Interviewer: An arginine juts from one strand of our target, a DUF4440 domain-containing protein from Pseudomonas, beside a patch of aromatic and other nonpolar side chains.

The target sequence is: MKLKTGLACAALMLLTACGTFKPKSDDQIVTDRGEQRLQALKQGDYEKAYSFMSPTYRATSSLDRFKATVGRGAAMMQDYKVGEAKCEVDTCTLQVSANYHFLDKGARVPTKPMTVPRTNLERWIKVDGDWWFVKID

The starting nanobody is: EVQLVESGGGLVQPGGSLRLSCAASGGTSDYFMTGWFRQAPGKEREFVAAIFWSDRSTAYADSVKGRFTISADNSKNTAYLQMNSLKPEDTAVYYCAKVHDPNRFDWGQGTLVTVSS

Predicted starting complex, target first:
């Protein structure tokens, strides 16, 4: 009479822990890229900030020109908040708020540091499956 | 060296309107914004309005939002401040400025606005 070996529980540990993997929506993609661009500007990483500009912009404006124009203004940005993205097919608008701090150190009249609040809608476009920031003229 | 000249100030009754101009001459160069600031007697200079060069967006102090409008005409190198529904607390010397970077402002000499009965 052979002893029945106990059933080894096949511990199929199905780890149901888990991340459900979901593709990002266009809203999330644009929000994330908008955050990355503004963070790059704030950190002075102008090569990275430039890489978010549309292919057309980069074909007609150099990194050096971008630094000389956009980069200097971004250096006054104290903080920013990325708001809601609203996307329609291949265009999105992204709400951005920022505070800019100014101190005129060269003034002969005493000046106090000034804060200028700015809220604007950024425009983003989809080109060949990728989302790009569009500079408004 | 950029020179800025403000004009259009004067005496106006409460509820009236004025349009200030800021004419630039001398240099043109990249700048971050053109702004209007004001200083009332015995007070510190305060922000009023700005227009940003990169995208023409605007910003306003809460005390003037809805009453004042900044604009610019690049062909004339001139910025404007349309001031409507003026109140006695708007009395101040108004200055325009061109801001190039955090350490460099070019200021005008100012124009007086008096709002009084």
């Amino acid at each position: 009479m052979k002893l029945k070996t106990g059933l080894a529980c096949a511990a199929l540990m199905l780890l149901t822990a888990c991340g459900t993997f979901k593709p990002k929506s266009d809203d999330q993609i644009v929000t994330d890229r908008g955050e990355q661009r503004l963070q790059a500007l704030k950190q002075g990483d102008y090569e990275k900030a430039y890489s978010f500009m549309s292919p057309t912009y980069r074909a007609t404006s150099s990194l050096d020109r971008f630094k000389a124009t956009v980069g200097r203004g971004a250096a006054m940005m104290q903080d920013y908040k990325v708001g809601e993205a609203k996307c329609e097919v291949d265009t999105c608008t992204l709400q951005v708020s920022a505070n800019y701090h100014f101190l005129d150190k060269g003034a002969r009249v005493p000046t106090k540091p000034m804060t200028v609040p700015r809220t604007n809608l950024e425009r983003w476009i989809k080109v060949d499956g990728d989302w790009w920031f569009v500079k408004i003229d | 060296e950029v020179q800025l000249v403000e004009s259009g100030g004067g005496l106006v009754q409460p509820g009236g309107s004025l349009r200030l101009s800021c004419a630039a001459s001398g240099g043109t160069s990249d700048y971050f914004m053109t702004g209007w600031f004001r200083q009332a007697p015995g007070k510190e200079r305060e922000f009023v309005a700005a227009i940003f060069w990169s995208d023409r967006s605007t910003a306003y102090a809460d005390s003037v939002k809805g009453r004042f409008t900044i604009s610019a005409d690049n062909s004339k190198n001139t910025a404007y401040l349309q001031m409507n529904s003026l109140k006695p607390e708007d009395t101040a010397v108004y200055y325009c400025a061109k801001v190039h970077d955090p350490n460099r402002f070019d200021w005008g000499q100012g124009t007086l606005v008096t709002v009084s009965s």

How do they meet?

Designer: Every structure and binding outcome here is a computer prediction, not a measurement. That arginine, R118, meets the binder's CDR2 loop. CDR1 and CDR3 cover target M76 and F102, while the framework rests against target M114, V116 and P117.

Interviewer: The first trial is S54→D in CDR2, where the serine only grazes target R118, K135 and I136. What happens?

Designer: It is predicted to strengthen binding and becomes the running best. D54 forms a salt bridge with target R118, and binder N103 gains contact with target K105. Pairing opposite charges is the likely benefit.

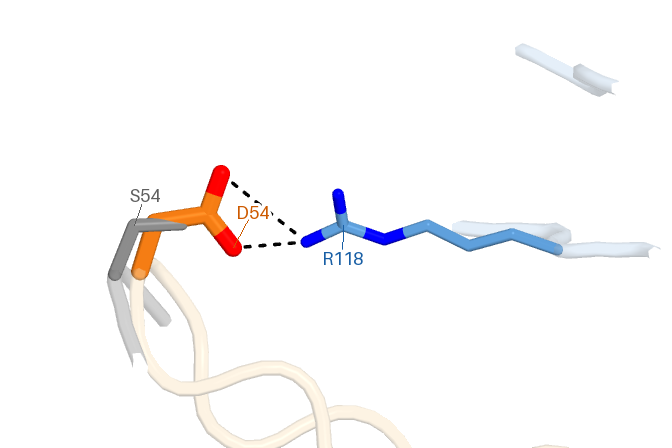
S54→D beside target R118, with the old side chain gray, the new one orange and target residues blue. Each close-up shows one of several predicted models, with close polar atoms joined by dashes; the text goes by what most predictions agree on, which may be fewer bonds.

Interviewer: In CDR1, F32 lies against target R72, G73, M76, Y100 and F102. What about F32→H?

Designer: That is a poorer predicted binder, so F32 stays. Histidine hydrogen-bonds to the backbone of target T69 and G73 but leaves M76, Y100 and F102. Those bonds apparently cannot make up for a more polar ring beside a greasy patch.

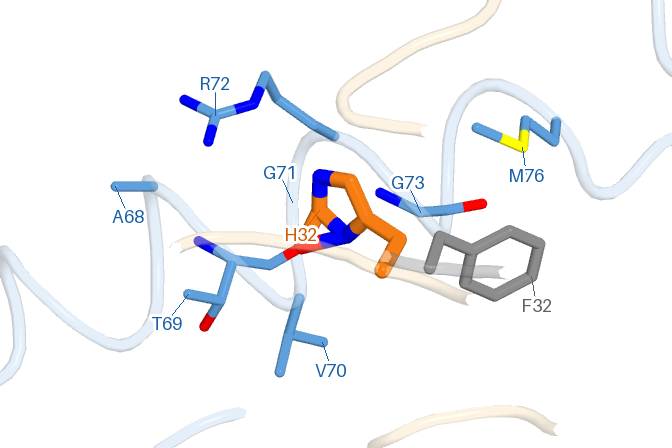
F32→H with target T69, R72, G73 and M76.

Interviewer: And F32→I with F52→L and P102→M? Besides that F32 patch, this involves CDR2's F52, against target Y100, V116 and R118, and CDR3's P102, against target A75 and M76.

Designer: Predicted binding is far worse. No reliable arrangement of the complex emerges, so I cannot describe new contacts or single out one mutation.

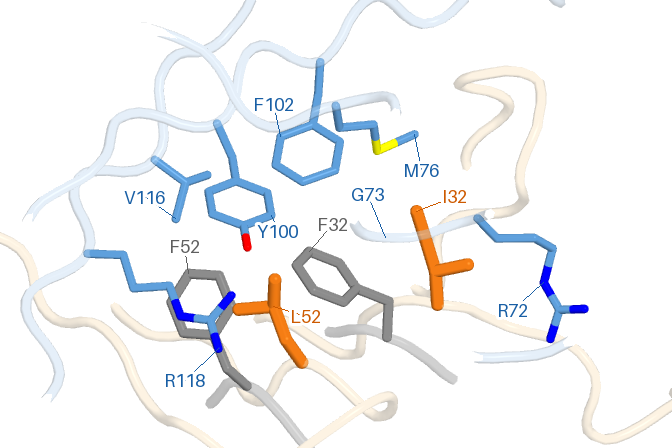
F32→I and F52→L with target M76, Y100, F102, V116 and R118.

Interviewer: Next come D30→S, F52→A and D101→T. Alongside F52's contacts, CDR1's D30 has a salt bridge and a backbone hydrogen bond with target R72, which CDR3's D101 also touches.

Designer: Together they are expected to hurt greatly, and the binder cannot be placed with confidence. Losing a large ring and two acids near an arginine could each contribute.

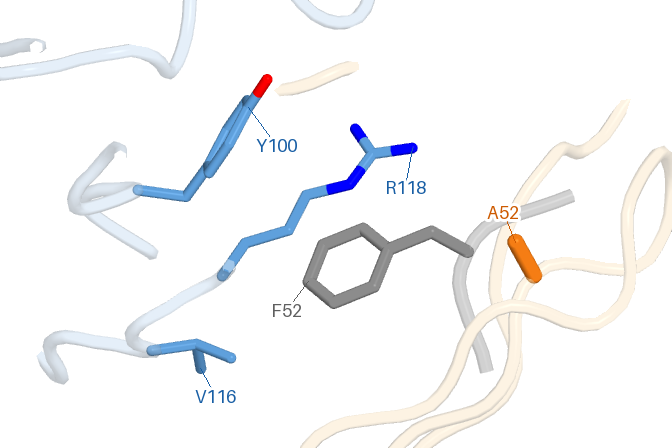
F52→A laid onto the earlier design's pose, with target Y100, V116 and R118.

Interviewer: What of D54→W, A59→K and V99→Q? In CDR2, D54 pairs with target R118 and A59 brushes target P117. CDR3's V99 sits on target M76 and F102.

Designer: This is predicted to bind far worse, with no trustworthy pose. It removes a charge partner and puts a polar group at a nonpolar contact, but the three mutations' effects cannot be separated.

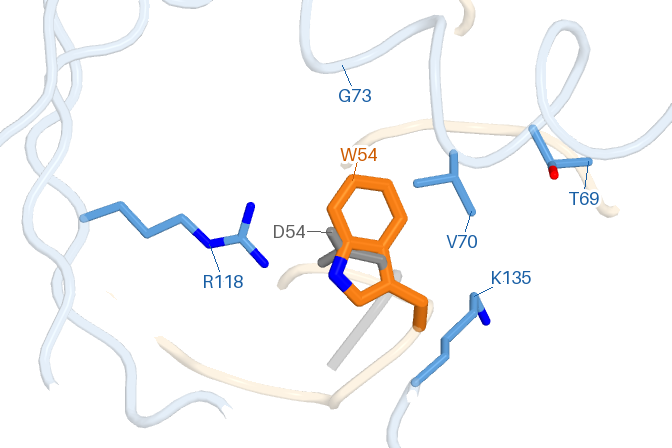
D54→W laid onto the earlier design's pose, with target T69, V70, G73, R118 and K135.

Interviewer: Take F52→V alone, replacing the ring against target Y100, V116 and R118.

Designer: It is predicted to weaken binding sharply, leaving the pose uncertain. Valine is nonpolar too, so size and shape probably matter: a broad ring can span the tyrosine, the valine and the arginine's long side chain.

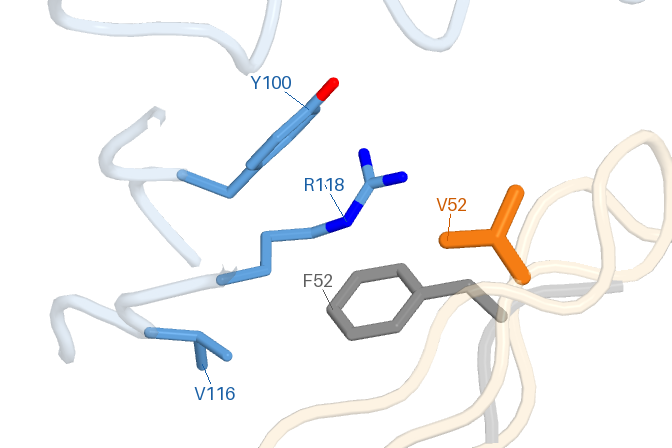
F52→V with target Y100, V116 and R118.

Interviewer: Back at binder F32, between the target's helix and its Y100 and F102, how does F32→N fare?

Designer: It is predicted to bind worse. Of the old partners, asparagine keeps only target M76. As with histidine, binder R104 ends up near the like-charged target R72, and binder W107 loses target M114. A polar residue here seems to unsettle the wider interface.

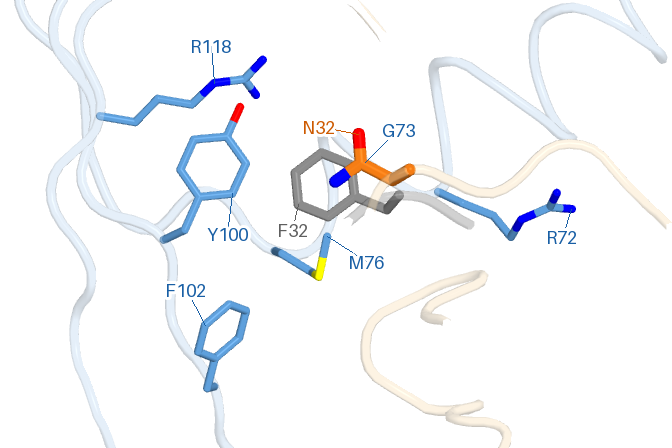
F32→N with target R72, G73, M76, Y100 and F102.

Interviewer: And D30→Y, replacing the acid paired with target R72?

Designer: Predicted binding is about the same, so the running best keeps D30. Tyrosine leans on target T69 and hydrogen-bonds to its backbone, perhaps offsetting the lost salt bridge.

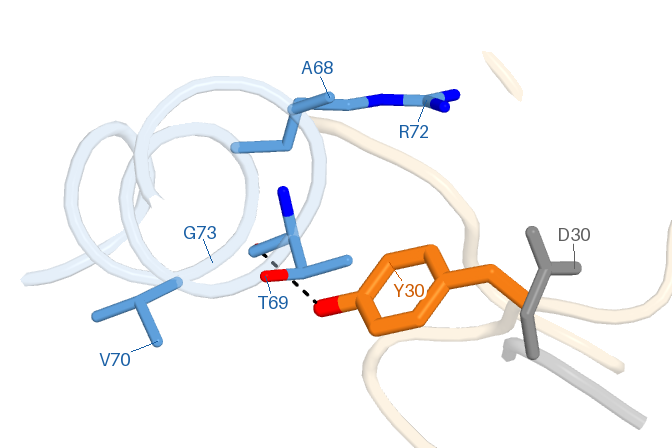
D30→Y with target A68, T69, V70, R72 and G73.

Interviewer: What about D54→N, where the aspartate bridges to target R118?

Designer: That gives a far poorer predicted binder with no dependable pose. The neutral amide cannot form a salt bridge, which suggests charge matters. Yet the original serine is neutral and still has a pose, so charge may not explain the whole drop.

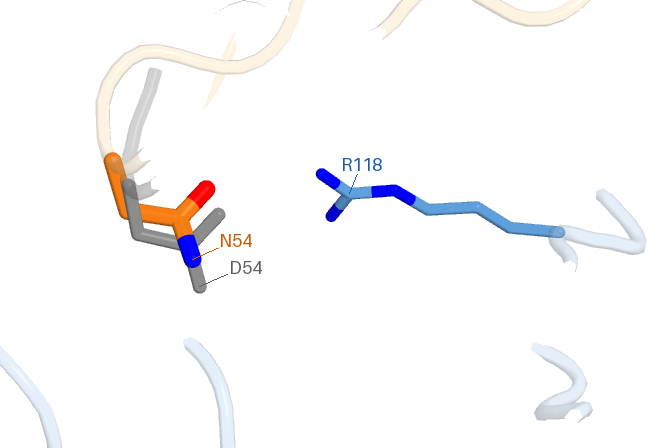
D54→N beside target R118.

Interviewer: Now V99→L, N103→D and F105→Y, all in CDR3. V99 touches target M76 and F102, N103 meets target K105 and the G106 backbone, and F105 lies on target F102 and D104.

Designer: The prediction hardly moves, and none is kept. D103 forms a salt bridge with target K105, and Y105 hydrogen-bonds to the target's L103 backbone, but L99 loses target M76. Gains and losses may cancel.

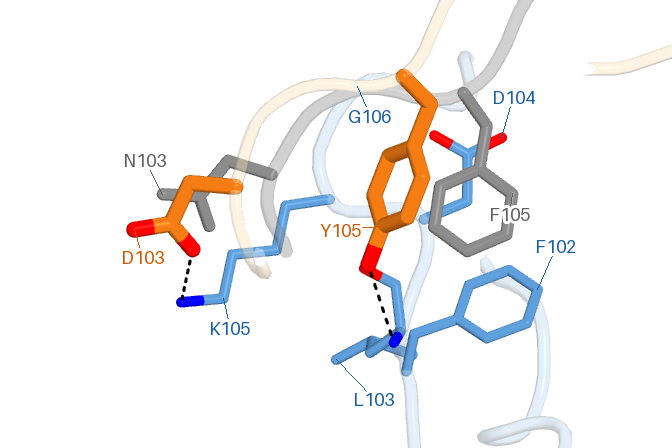
F105→Y and N103→D with target F102 through G106.

Interviewer: How about F105→K alone, at that same contact with target F102 and D104?

Designer: It is expected to help, and joins D54 in the running best. Lysine keeps both contacts and hydrogen-bonds to the target's L103 backbone, while binder M33 gains target V116 and binder H100 gains target R72. A flexible carbon chain with a positive tip plausibly suits an aromatic ring neighbouring an acid, though the gain could come from elsewhere.

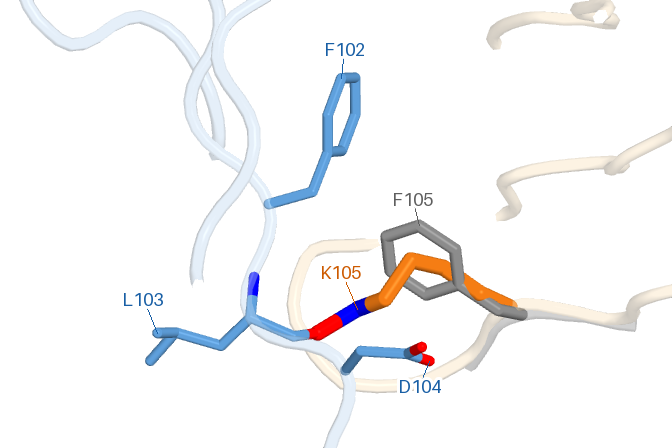
F105→K with target F102, L103 and D104.

Interviewer: Then M33→I, S57→T and K105→R. CDR1's M33 touches target F102 and V116, CDR2's S57 hydrogen-bonds to target R118, and the lysine sits as you describe.

Designer: The trio is predicted to bind better and is carried forward. I33 keeps target V116, and T57 keeps the bond to R118. R105 retains lysine's contacts and also reaches target K105, bonding to its backbone. Binder P102 gains a backbone bond with target L103, and binder W107 meets target F102. A closer fit along that loop may be responsible, but no single mutation can take the credit.

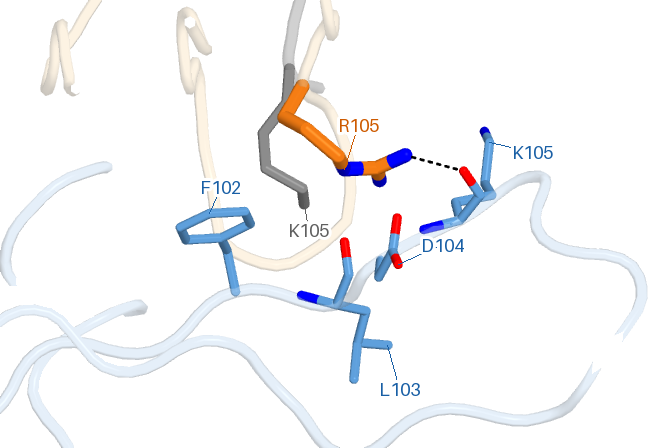
Binder K105→R with target F102, L103, D104 and K105.

Interviewer: That arginine now touches target F102, D104 and K105 and bonds to the loop's backbone. What does R105→V do?

Designer: It leaves predicted binding roughly level, and R105 stays. Valine touches only target F102, so those hydrogen bonds and the positive charge look dispensable in this design. The contacts don't explain why so little changes.

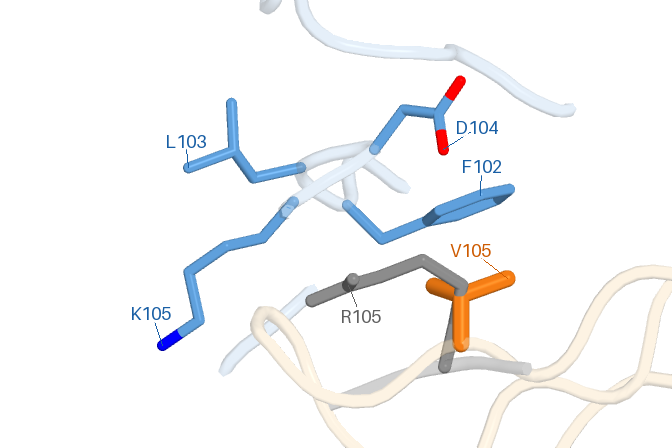
R105→V with target F102, L103, D104 and K105.

Interviewer: Consider D30→Y, F52→W and V99→K. The old residues meet target R72, the Y100, V116 and R118 cluster, and M76 with F102, respectively.

Designer: They are predicted to weaken binding greatly. Y30 merely skims target R65, W52 keeps its cluster and adds target P117, and K99 remains on M76 and F102. Framework F37 and F47 lose target V116 and P117, respectively. The larger ring may crowd them, or lysine's charge may be costly on a nonpolar patch.

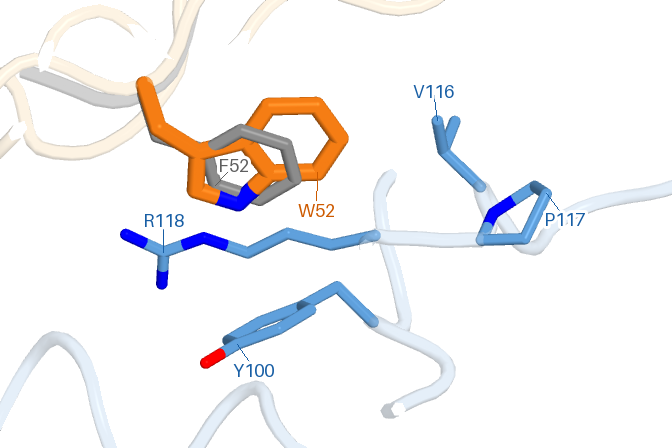
F52→W with target Y100, V116, P117 and R118.

Interviewer: Within CDR2, what about A50→S, F52→L and D55→G? A50 lightly contacts target V116, F52 covers its usual cluster, and D55 forms a salt bridge with target R118.

Designer: This is a much poorer predicted binder, without a convincing pose. Losing the ring is a reasonable suspect given F52→V, though the other two mutations may contribute.

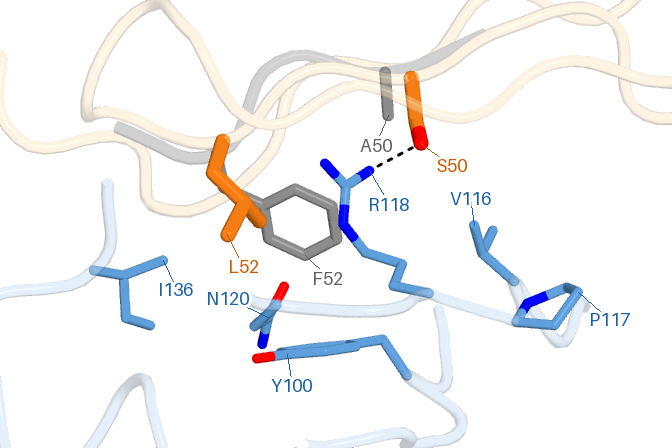
F52→L and A50→S with target Y100, V116, P117 and R118.

Interviewer: Binder F32 now rests on target G73, M76 and Y100. What follows from F32→L?

Designer: Binding is expected to stay much the same, so F32 remains. Leucine only brushes target R72, G73 and M76, while binder I33 shifts from target V116 to M76. Compared with histidine and asparagine, in an earlier design, this suggests nonpolar character matters more here than a ring.

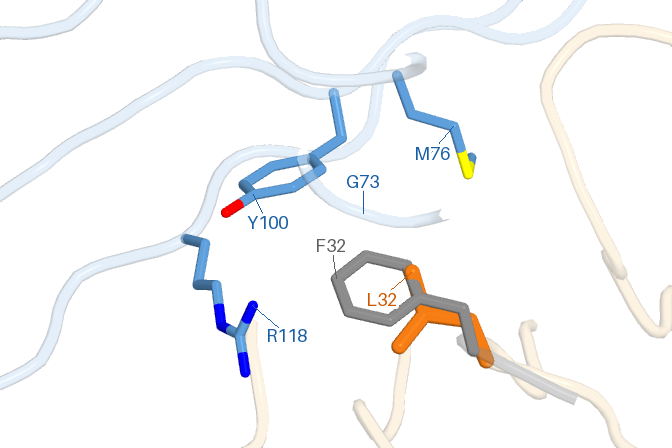
F32→L with target G73, M76, Y100 and R118.

Interviewer: And T57→P, V99→L and N103→H? T57 hydrogen-bonds to target R118, V99 sits on target M76 and F102, and N103 just reaches target L103.

Designer: The set is expected to hurt badly. P57 touches R118 without the hydrogen bond, L99 keeps both partners, and H103 finds no lasting contact. Binder D30 also loses its bonds to target R72. Proline lacks a hydroxyl and may distort CDR2, but its effect isn't isolated.

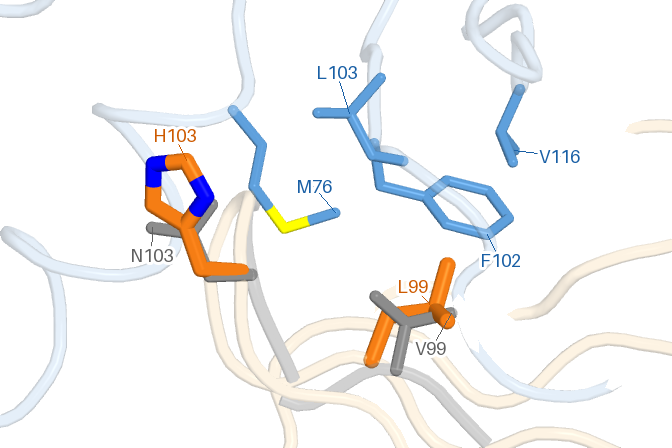
V99→L and N103→H with target M76, F102, L103 and V116.

Interviewer: Which design comes out best overall?

Designer: The one carrying M33→I, S54→D, S57→T and F105→R. It is predicted to bind far better than the start, with a confidently modelled interface.

Its sequence is: EVQLVESGGGLVQPGGSLRLSCAASGGTSDYFITGWFRQAPGKEREFVAAIFWDDRTTAYADSVKGRFTISADNSKNTAYLQMNSLKPEDTAVYYCAKVHDPNRRDWGQGTLVTVSS

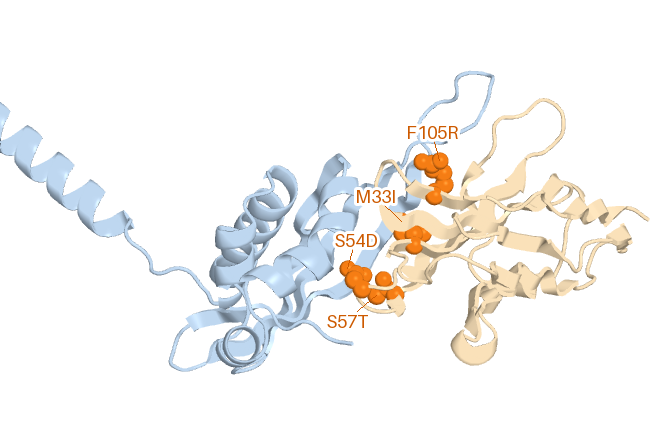
The final complex, with the target pale blue, the binder pale orange and side chains that differ from the start as orange spheres.

Interviewer: So what does this target want from a binder?

Designer: The predictions favor surrounding target R118 with phenylalanine at binder position 52, acids at 54 and 55, and a hydroxyl at 57. Single mutations support the choices at 52 and 54 most directly. They also favor nonpolar side chains at binder 32, 33, 99 and 102 over target M76, Y100, F102 and V116, with framework F37, F47 and W107 extending the cover.

There is more freedom at binder 105, where lysine improves on phenylalanine and valine roughly matches arginine, and at 30, which tolerates tyrosine as a lone mutation. The predictions argue against polar residues at 32, shrinking the ring at 52 and neutralizing 54. Polar or charged residues at 99 and proline at 57 also look risky, though they appear only alongside other mutations.